Client: How does my starting minibinder sit on its target, a bacterial TIGR02453 family protein?

Target: MAARYFTPALFEFLHDLSENNDRAWFKANQERYESVVRQPALAFIEDIGGPLYKVSRHLVADPRKVGGSLFRVQRDTRFTRDKTPYKTHVGIHFRHVATREDVHAPGFYLHLEPRNSHAWLGLWHPPADRADAVRRAIADDPAAWRRAAYGKRFADAYGAPTGDSLTRPPRGFDPAHPLIEDLKRIDFGAGVRLTQAEVTSAHFLDAYLDTVRAGVPLMRFLCRALDLAF

Starting design: MLSEEEEYFENALYALEQSFEYIKKDGDLTLEKFIKRFASYQNGSSDPPFDKASEDDIDVEGFLKFLRENHPEYLKYLK

The two are predicted to dock like this:
């Protein structure tokens, strides 16, 4: 099996799209999109399925063209002044089987974009009650949270958690809690930057899996907080 | 399977509901705070974060039209 999924042609296409972001150009270049972006992404998703299942039998890699792990290329421009119709990045999201239709549930996210590729994992923009469930888990077992989010293996791979936070302590939690900055989070996750050389490497699938494995302690904590098996 | 329009409507509704819940937690419900939070959820509703639209890219008139037509109950909480 070919080990190389993404090539410099993907990044060249995304750059060209950013310079020609309109429906006529995209239609004229749709075969190129299929060959250097969509088909490589679907092949990656198909091939990572088995290895990802070994990480957790509850993780889903769904290689469908529509409604699977690959996000669609169209932008939602209803409330933006910028009406360019297409994303200039590729998004891939491996979610828990029990919440496979829910982008605001725990998952592993891969983002391919010129000069801004990265891997992320966690709980992104969750409903307020889901965020409160994670906060309760942190408050109930601070040591477990510290190991999951600030343990050496995780920190070496991801650094510290990132994302949005409340400006004030959440209601129902001690404002003086030692982990108050974690309790204030809205997003519960972390990311790591990826170079184009890493993404276009023949070893990228294995390298991405190493990143996923390093994130398992955090993912396991989040799943348990939400009463999801991992 | 949702159509593109149905998916966009679901994303906008999610963004609206969560924006309201979170600014209630932060306190003072102003139009400015609501728009900022809405933008964060709207731009991220189809993909996880990292390329958030700036607050300057928000079509405020389009947002207010959406509220008046679909969720006028939120207007009474905004200045």
């Amino acid at each position: 099996m070919a080990a190389r999924y993404f090539t410099p042609a993907l990044f060249e296409f995304l750059h060209d799209l950013s310079e020609n972001n309109d429906r006529a150009w995209f239609k004229a270049n749709q075969e190129r999109y299929e060959s250097v972006v969509r088909q490589p992404a679907l092949a990656f998703i198909e091939d990572i399925g088995g290895p990802l299942y070994k990480v957790s039998r509850h993780l889903v890699a769904d290689p469908r063209k529509v409604g699977g792990s690959l996000f669609r290329v169209q932008r939602d421009t209803r409330f933006t002044r910028d009406k360019t119709p297409y994303k200039t990045h590729v998004g891939i999201h491996f979610r828990h089987v029990a919440t496979r239709e829910d982008v605001h549930a725990p998952g592993f996210y891969l983002h391919l974009e010129p000069r801004n590729s990265h891997a992320w994992l966690g709980l992104w923009h969750p409903p307020a009650d889901r965020a409160d469930a994670v906060r309760r888990a942190i408050a109930d077992d601070p040591a477990a949270w510290r190991r999951a989010a600030y343990g050496k293996r995780f920190a070496d791979a991801y650094g510290a958690p990132t994302g949005d936070s409340l400006t004030r302590p959440p209601r129902g939690f001690d404002p003086a809690h030692p982990l108050i900055e974690d309790l204030k989070r809205i997003d519960f996750g972390a990311g790591v930057r990826l170079t184009q050389a890493e993404v276009t490497s023949a070893h990228f699938l294995d390298a991405y899996l190493d990143t996923v494995r390093a994130g398992v302690p955090l993912m396991r904590f989040l799943c348990r907080a939400l009463d999801l098996a991992f | 399977m949702l159509s593109e329009e149905e998916e966009y409507f679901e994303n906008a509704l999610y963004a609206l509901e969560q924006s309201f819940e979170y600014i209630k937690k932060d306190g003072d419900l102003t139009l400015e705070k609501f728009i900022k939070r809405f933008a964060s959820y709207q731009n991220g509703s189809s993909d996880p974060p990292f390329d958030k639209a700036s607050e300057d890219d928000i079509d405020v008139e389009g947002f207010l039209k959406f509220l008046r037509e679909n969720h006028p109950e939120y207007l009474k909480y905004l200045k």

Consultant: Its first helix runs from target Arg72 past Pro127 to Leu166. Its second helix meets target His125 and Phe79, and the following loop reaches target His89, Trp124 and Arg81. All structures and binding outcomes here are computed, not measured.

Client: What does mutating the binder with Tyr41→Phe + Ile58→Ser + Asp59→Glu do?

Consultant: Predicted affinity is far lower. Originally, Tyr41 rests on target His125, while the backbones of Ile58 and Asp59 hydrogen-bond to target Arg81 and Phe79. The variant has no reliable pose, so the cause is unclear.

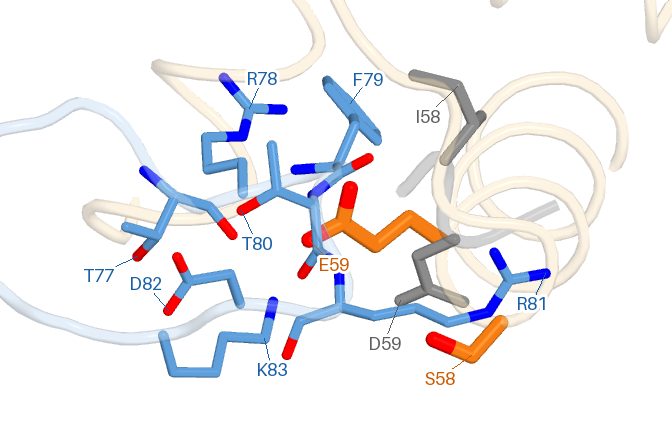
Asp59→Glu and Ile58→Ser overlaid on the earlier pose near target Phe79 and Arg81, with old side chains gray, new ones orange and target residues blue. Each close-up shows one of several predicted models, with close polar atoms joined by dashes; a bond that most other predictions lack is treated as absent in the text.

Client: And Tyr14→Ile + Gln42→Leu + Asp51→Pro?

Consultant: The predicted effect is negative, with no dependable pose. Leucine cannot make Gln42's hydrogen bond to target Asp76, nor isoleucine Tyr14's to the target His125 backbone. Either loss could matter.

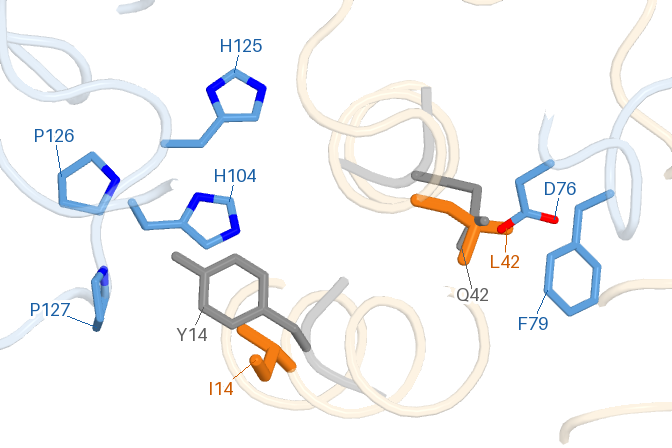
Gln42→Leu and Tyr14→Ile overlaid on the earlier pose near target Asp76 and His125.

Client: How about Tyr41→His + Gly44→Val + Pro48→Phe?

Consultant: That is expected to reduce affinity. Pro48 nestles among target Phe71, Tyr109 and Trp124, where phenylalanine may be too large, but the variant's placement is uncertain.

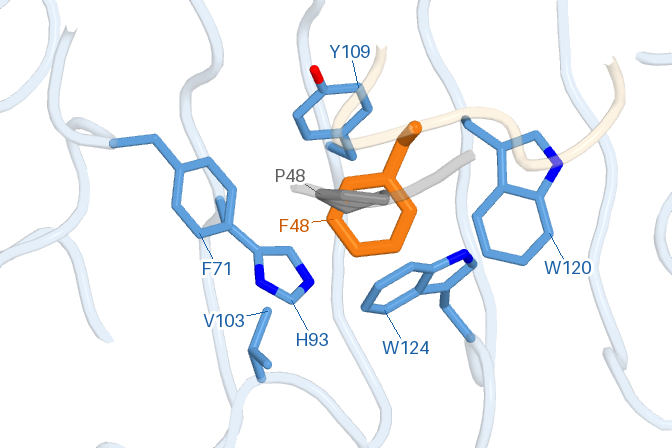
Pro48→Phe beside target Phe71, Tyr109 and Trp124.

Client: Tyr8→His + Gly44→Met + Asp47→Gln?

Consultant: This step is inferior by the score, with no trustworthy pose. Neutral glutamine cannot keep Asp47's salt bridge to target Lys87, though the other mutations may contribute.

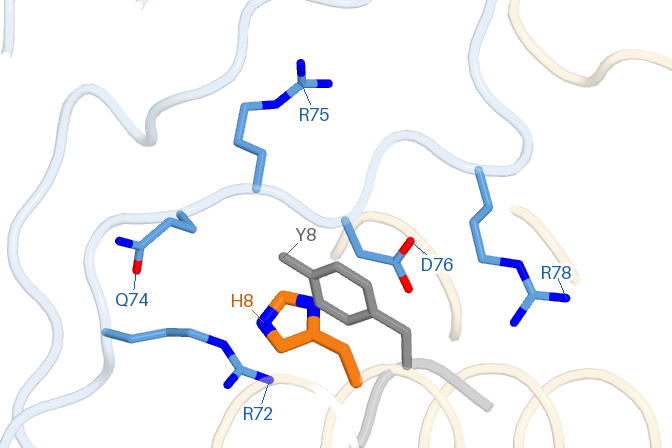
Tyr8→His overlaid on the earlier pose near target Arg72 and Asp76.

Client: What about Phe66→Tyr alone, in the third helix?

Consultant: It is predicted to diminish binding. Either ring lies against target Phe79, but binder Arg37 loses its salt bridge to target Asp164. The local contacts don't explain the result.

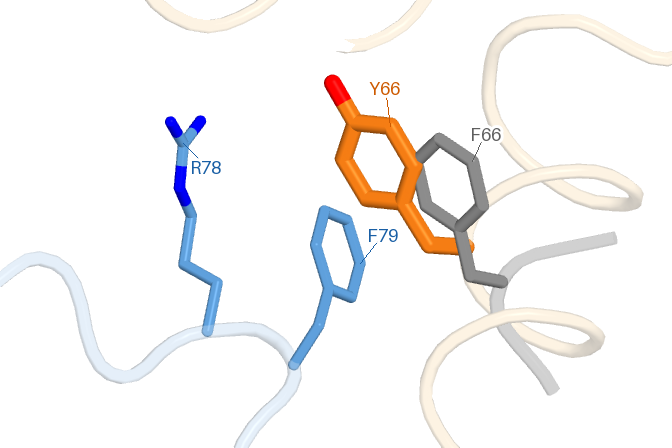
Phe66→Tyr beside target Arg78 and Phe79.

Client: Lys25→Phe + Phe50→Tyr + Asp59→Ser?

Consultant: Predicted affinity drops sharply, and no convincing pose emerges. Removing Lys25's charge forfeits its salt bridge to target Asp132, one possible cause among several.

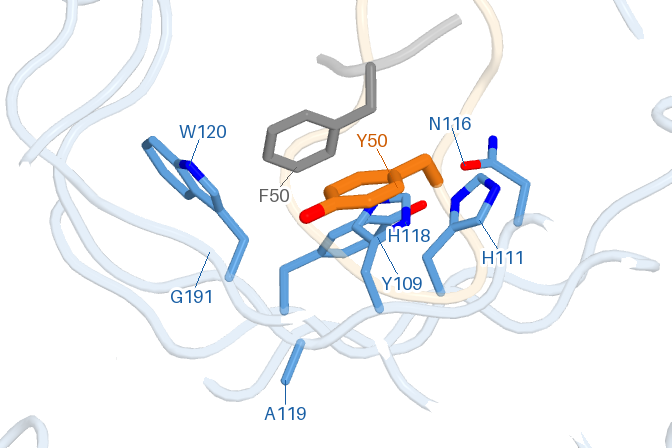
Phe50→Tyr overlaid on the earlier pose near target His118 and Trp120.

Client: And Tyr22→Met, in the first helix?

Consultant: This is expected to enhance affinity, and it becomes the working design. Tyrosine touched target Leu166 and Ile186 and hydrogen-bonded to the target Pro126 backbone. Methionine gives up that bond but still contacts Ile186. A flexible, nonpolar chain may settle well on this hydrophobic patch.

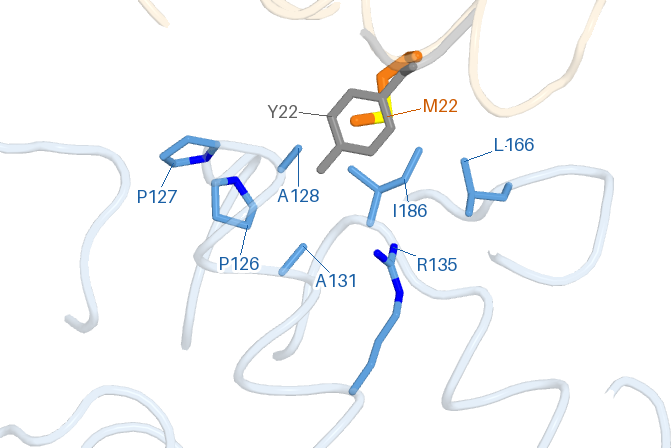
Tyr22→Met near target Pro126, Leu166 and Ile186.

Client: What if Leu2→Lys + Tyr8→Asp + Asp26→Glu are added?

Consultant: The predicted effect is positive, so all three carry forward. Asp8 trades tyrosine's broad packing for a salt bridge to target Arg72, which binder Glu7 relinquishes, despite lying near the like-charged target Asp76. Glu26 keeps hydrogen bonds to target Thr167, and binder Lys25 gains contact with target Pro170 and Arg171. Lys2 makes no lasting contact. No one mutation can take the credit.

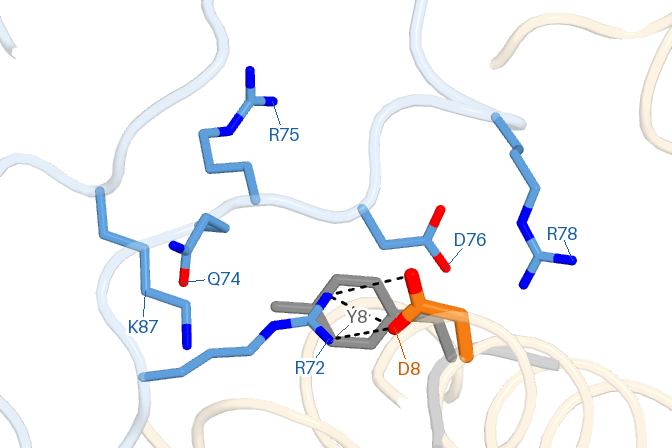
Tyr8→Asp near target Arg72, Asp76 and Arg78.

Client: Tyr14→Ile by itself?

Consultant: Predicted affinity is much lower, with no reliable pose. Tyrosine contacts target His104 and Pro127 and hydrogen-bonds to the target His125 backbone. Short, branched isoleucine probably cannot replace that ring and hydroxyl.

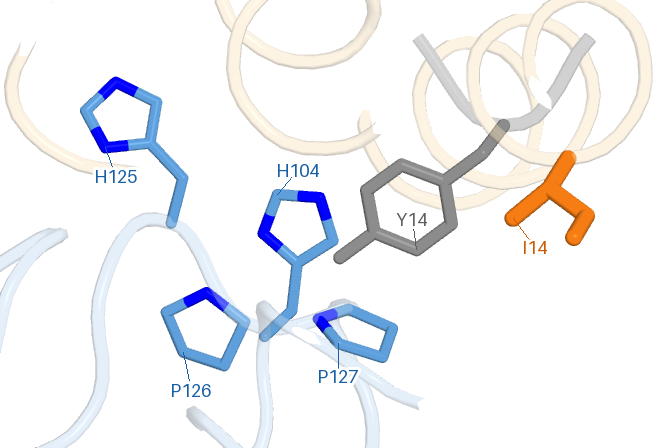
Tyr14→Ile near target His104, His125 and Pro127.

Client: Met22→Tyr + Asp47→Asn + Lys52→Arg?

Consultant: Predicted affinity is essentially unchanged, and the working design stays. Tyr22 regains its bond to target Pro126 and Arg52 pairs with target Asp164, while Asn47 loses the hydrogen bond to target His89. Gains and losses may cancel.

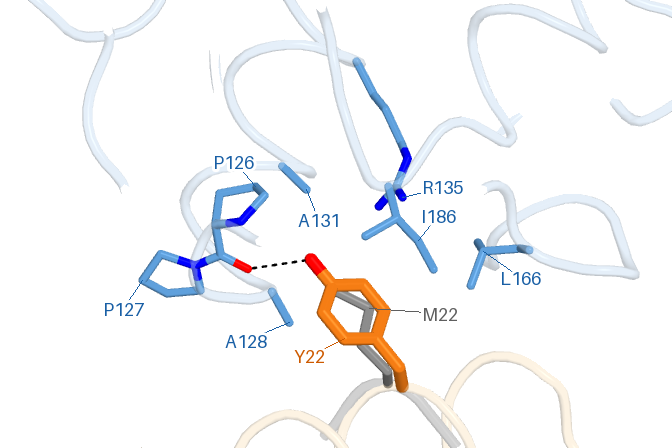
Met22→Tyr near target Pro126, Ala128 and Ile186.

Client: Glu21→Asp + Phe38→Met + Ser45→Tyr?

Consultant: These are expected to reduce affinity greatly, leaving the pose unresolved. Phe38's ring was against target Phe79, and Ser45 only grazed target Val103 and His104. Lost aromatic packing or crowding by tyrosine could be responsible.

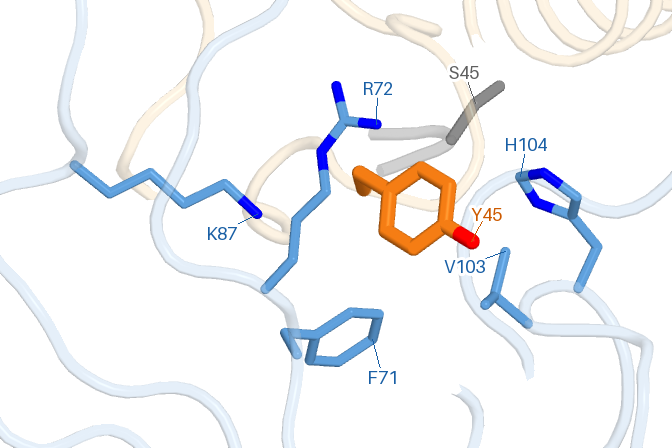
Ser45→Tyr overlaid on the earlier pose near target Val103 and His104.

Client: Lys24→Gln + Glu26→Ala + Lys33→Trp?

Consultant: The predicted effect is strongly negative, and the binder shifts. Glu26 and Lys33 both hydrogen-bonded to target Thr167, and neither replacement does. Gln24 also loses the backbone bond to target Arg171. This target loop seems to favor polar partners.

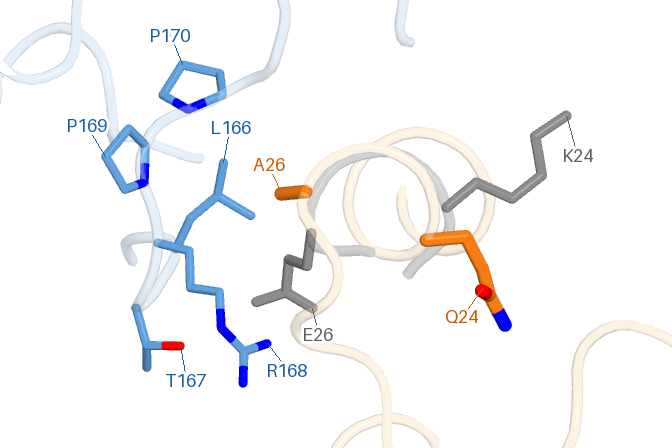
Glu26→Ala and Lys24→Gln beside target Leu166, Thr167 and Arg168.

Client: Gly27→Ser + Lys33→Gln + Arg37→Met?

Consultant: That step is far inferior by the score, and the pose moves. Met37 leans on target His125 but lacks arginine's salt bridge to target Asp164, while Gln33 leaves target Thr167 for the Ser165 backbone. Losing these positive charges may loosen the second helix.

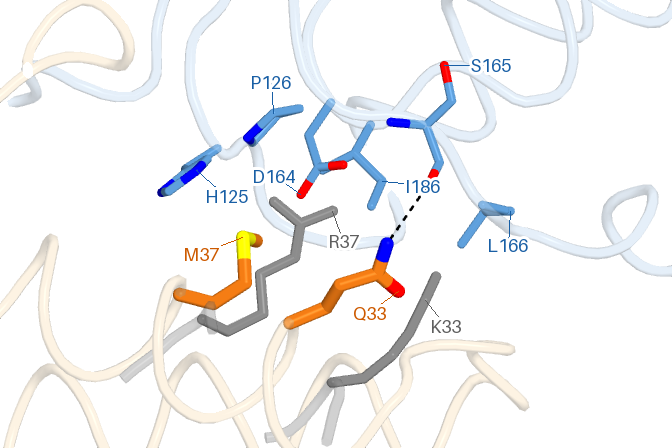
Arg37→Met and Lys33→Gln near target His125, Asp164 and Ser165, with the old binder overlaid on the new pose.

Client: Asp8→Glu + Gln18→Glu + Met22→Lys?

Consultant: They are predicted to diminish binding severely, with no credible pose. Lysine puts a charge where Met22 met the nonpolar target Leu166 and Ile186, and glutamate cannot donate Gln18's hydrogen bond to the target Ala128 backbone. Either might be costly.

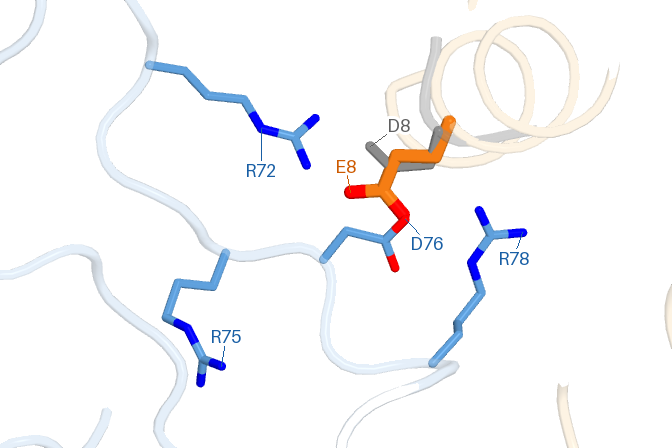
Asp8→Glu overlaid on the earlier pose near target Arg72 and Asp76.

Client: Glu26→Asp + Phe66→Val + Tyr77→Phe?

Consultant: Predicted affinity falls steeply. Asp26 still bonds to target Thr167, Val66 still meets target Phe79, and position 77 has no steady contact. Binder Lys25 does lose its hold on target Pro170 and Arg171, but the contacts explain the size of the drop poorly.

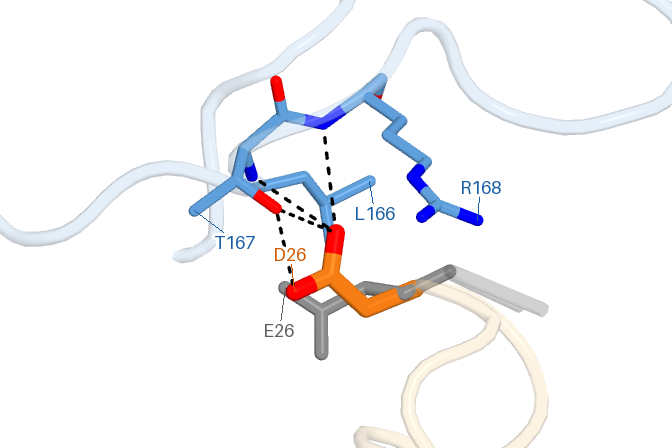
Glu26→Asp beside target Leu166, Thr167 and Arg168.

Client: Glu26→Tyr alone?

Consultant: The predicted effect is heavily negative. Tyrosine abandons target Leu166 and Thr167, hydrogen-bonding instead to target Asp132 and Arg135. The pose shifts, and binder Tyr14 loses its bond to target His125. The new bonds apparently don't repay the displacement.

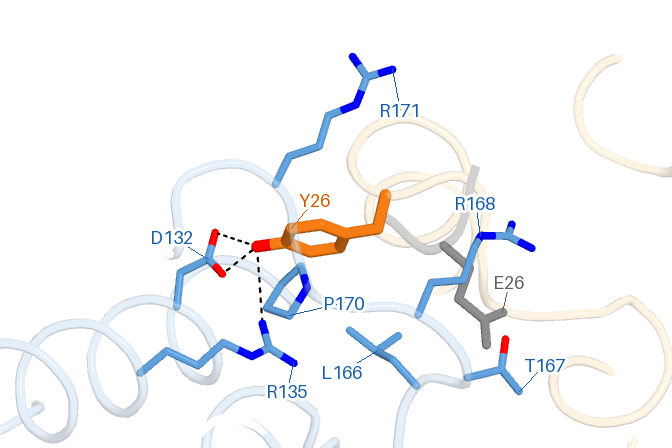
Glu26→Tyr among target Asp132, Arg135, Thr167 and Pro170.

Client: Pro49→Gly + Phe50→Asp + Ile58→Leu, in the long loop?

Consultant: These are predicted to boost binding and join the working design. Pro49 only brushed target Trp124, whereas Gly49 makes a backbone hydrogen bond to target Tyr109, perhaps helped by glycine's flexibility. Asp50 contacts target His89, where phenylalanine lay on Trp124, and Leu58 stays against target Phe79. Their separate contributions are unknown.

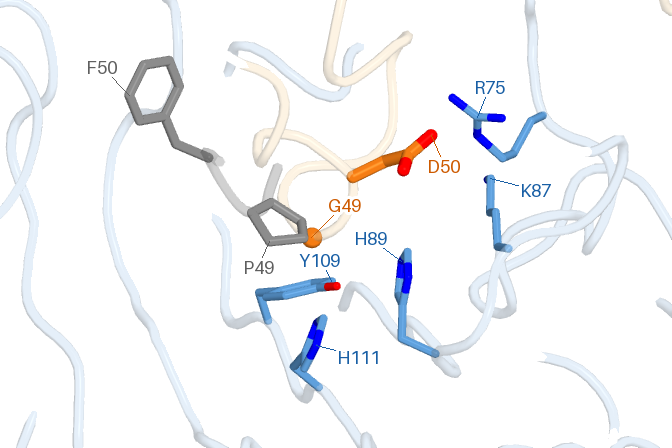
Phe50→Asp and Pro49→Gly near target His89 and Tyr109, with the old binder overlaid on the new pose.

Client: Which design is best overall?

Consultant: That one, carrying Leu2→Lys + Tyr8→Asp + Tyr22→Met + Asp26→Glu + Pro49→Gly + Phe50→Asp + Ile58→Leu. Its predicted affinity is far higher than the starting design's, and its interface is modelled with confidence.

Final design: MKSEEEEDFENALYALEQSFEMIKKEGDLTLEKFIKRFASYQNGSSDPGDDKASEDDLDVEGFLKFLRENHPEYLKYLK

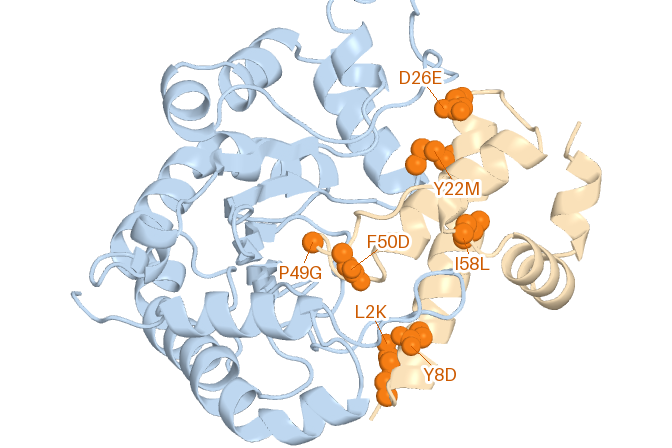
The final complex, with the target pale blue, the binder pale orange and side chains that differ from the start as orange spheres.

Client: So what does this target want from a binder?

Consultant: Single mutations give the clearest evidence. The predictions favor tyrosine at binder position 14 against target His104 and Pro127, methionine at 22 by target Leu166 and Ile186, glutamate over tyrosine at 26 by target Thr167, and phenylalanine over tyrosine at 66.

Less directly, they favor complementary charges: binder Asp8, Lys25, Arg37 and Asp47 facing target Arg72, Asp132, Asp164 and Lys87, respectively. They also favor binder Phe38 and Leu58 around target Phe79, Tyr41 on target His125, and a compact Pro48, Gly49, Asp50 stretch by target Tyr109 and His89.

The predictions argue against isoleucine at binder position 14 and a bulky ring at 26. More tentatively, avoid a charge at 22 or removing the polar groups that hold the target's Asp164 to Thr167 loop.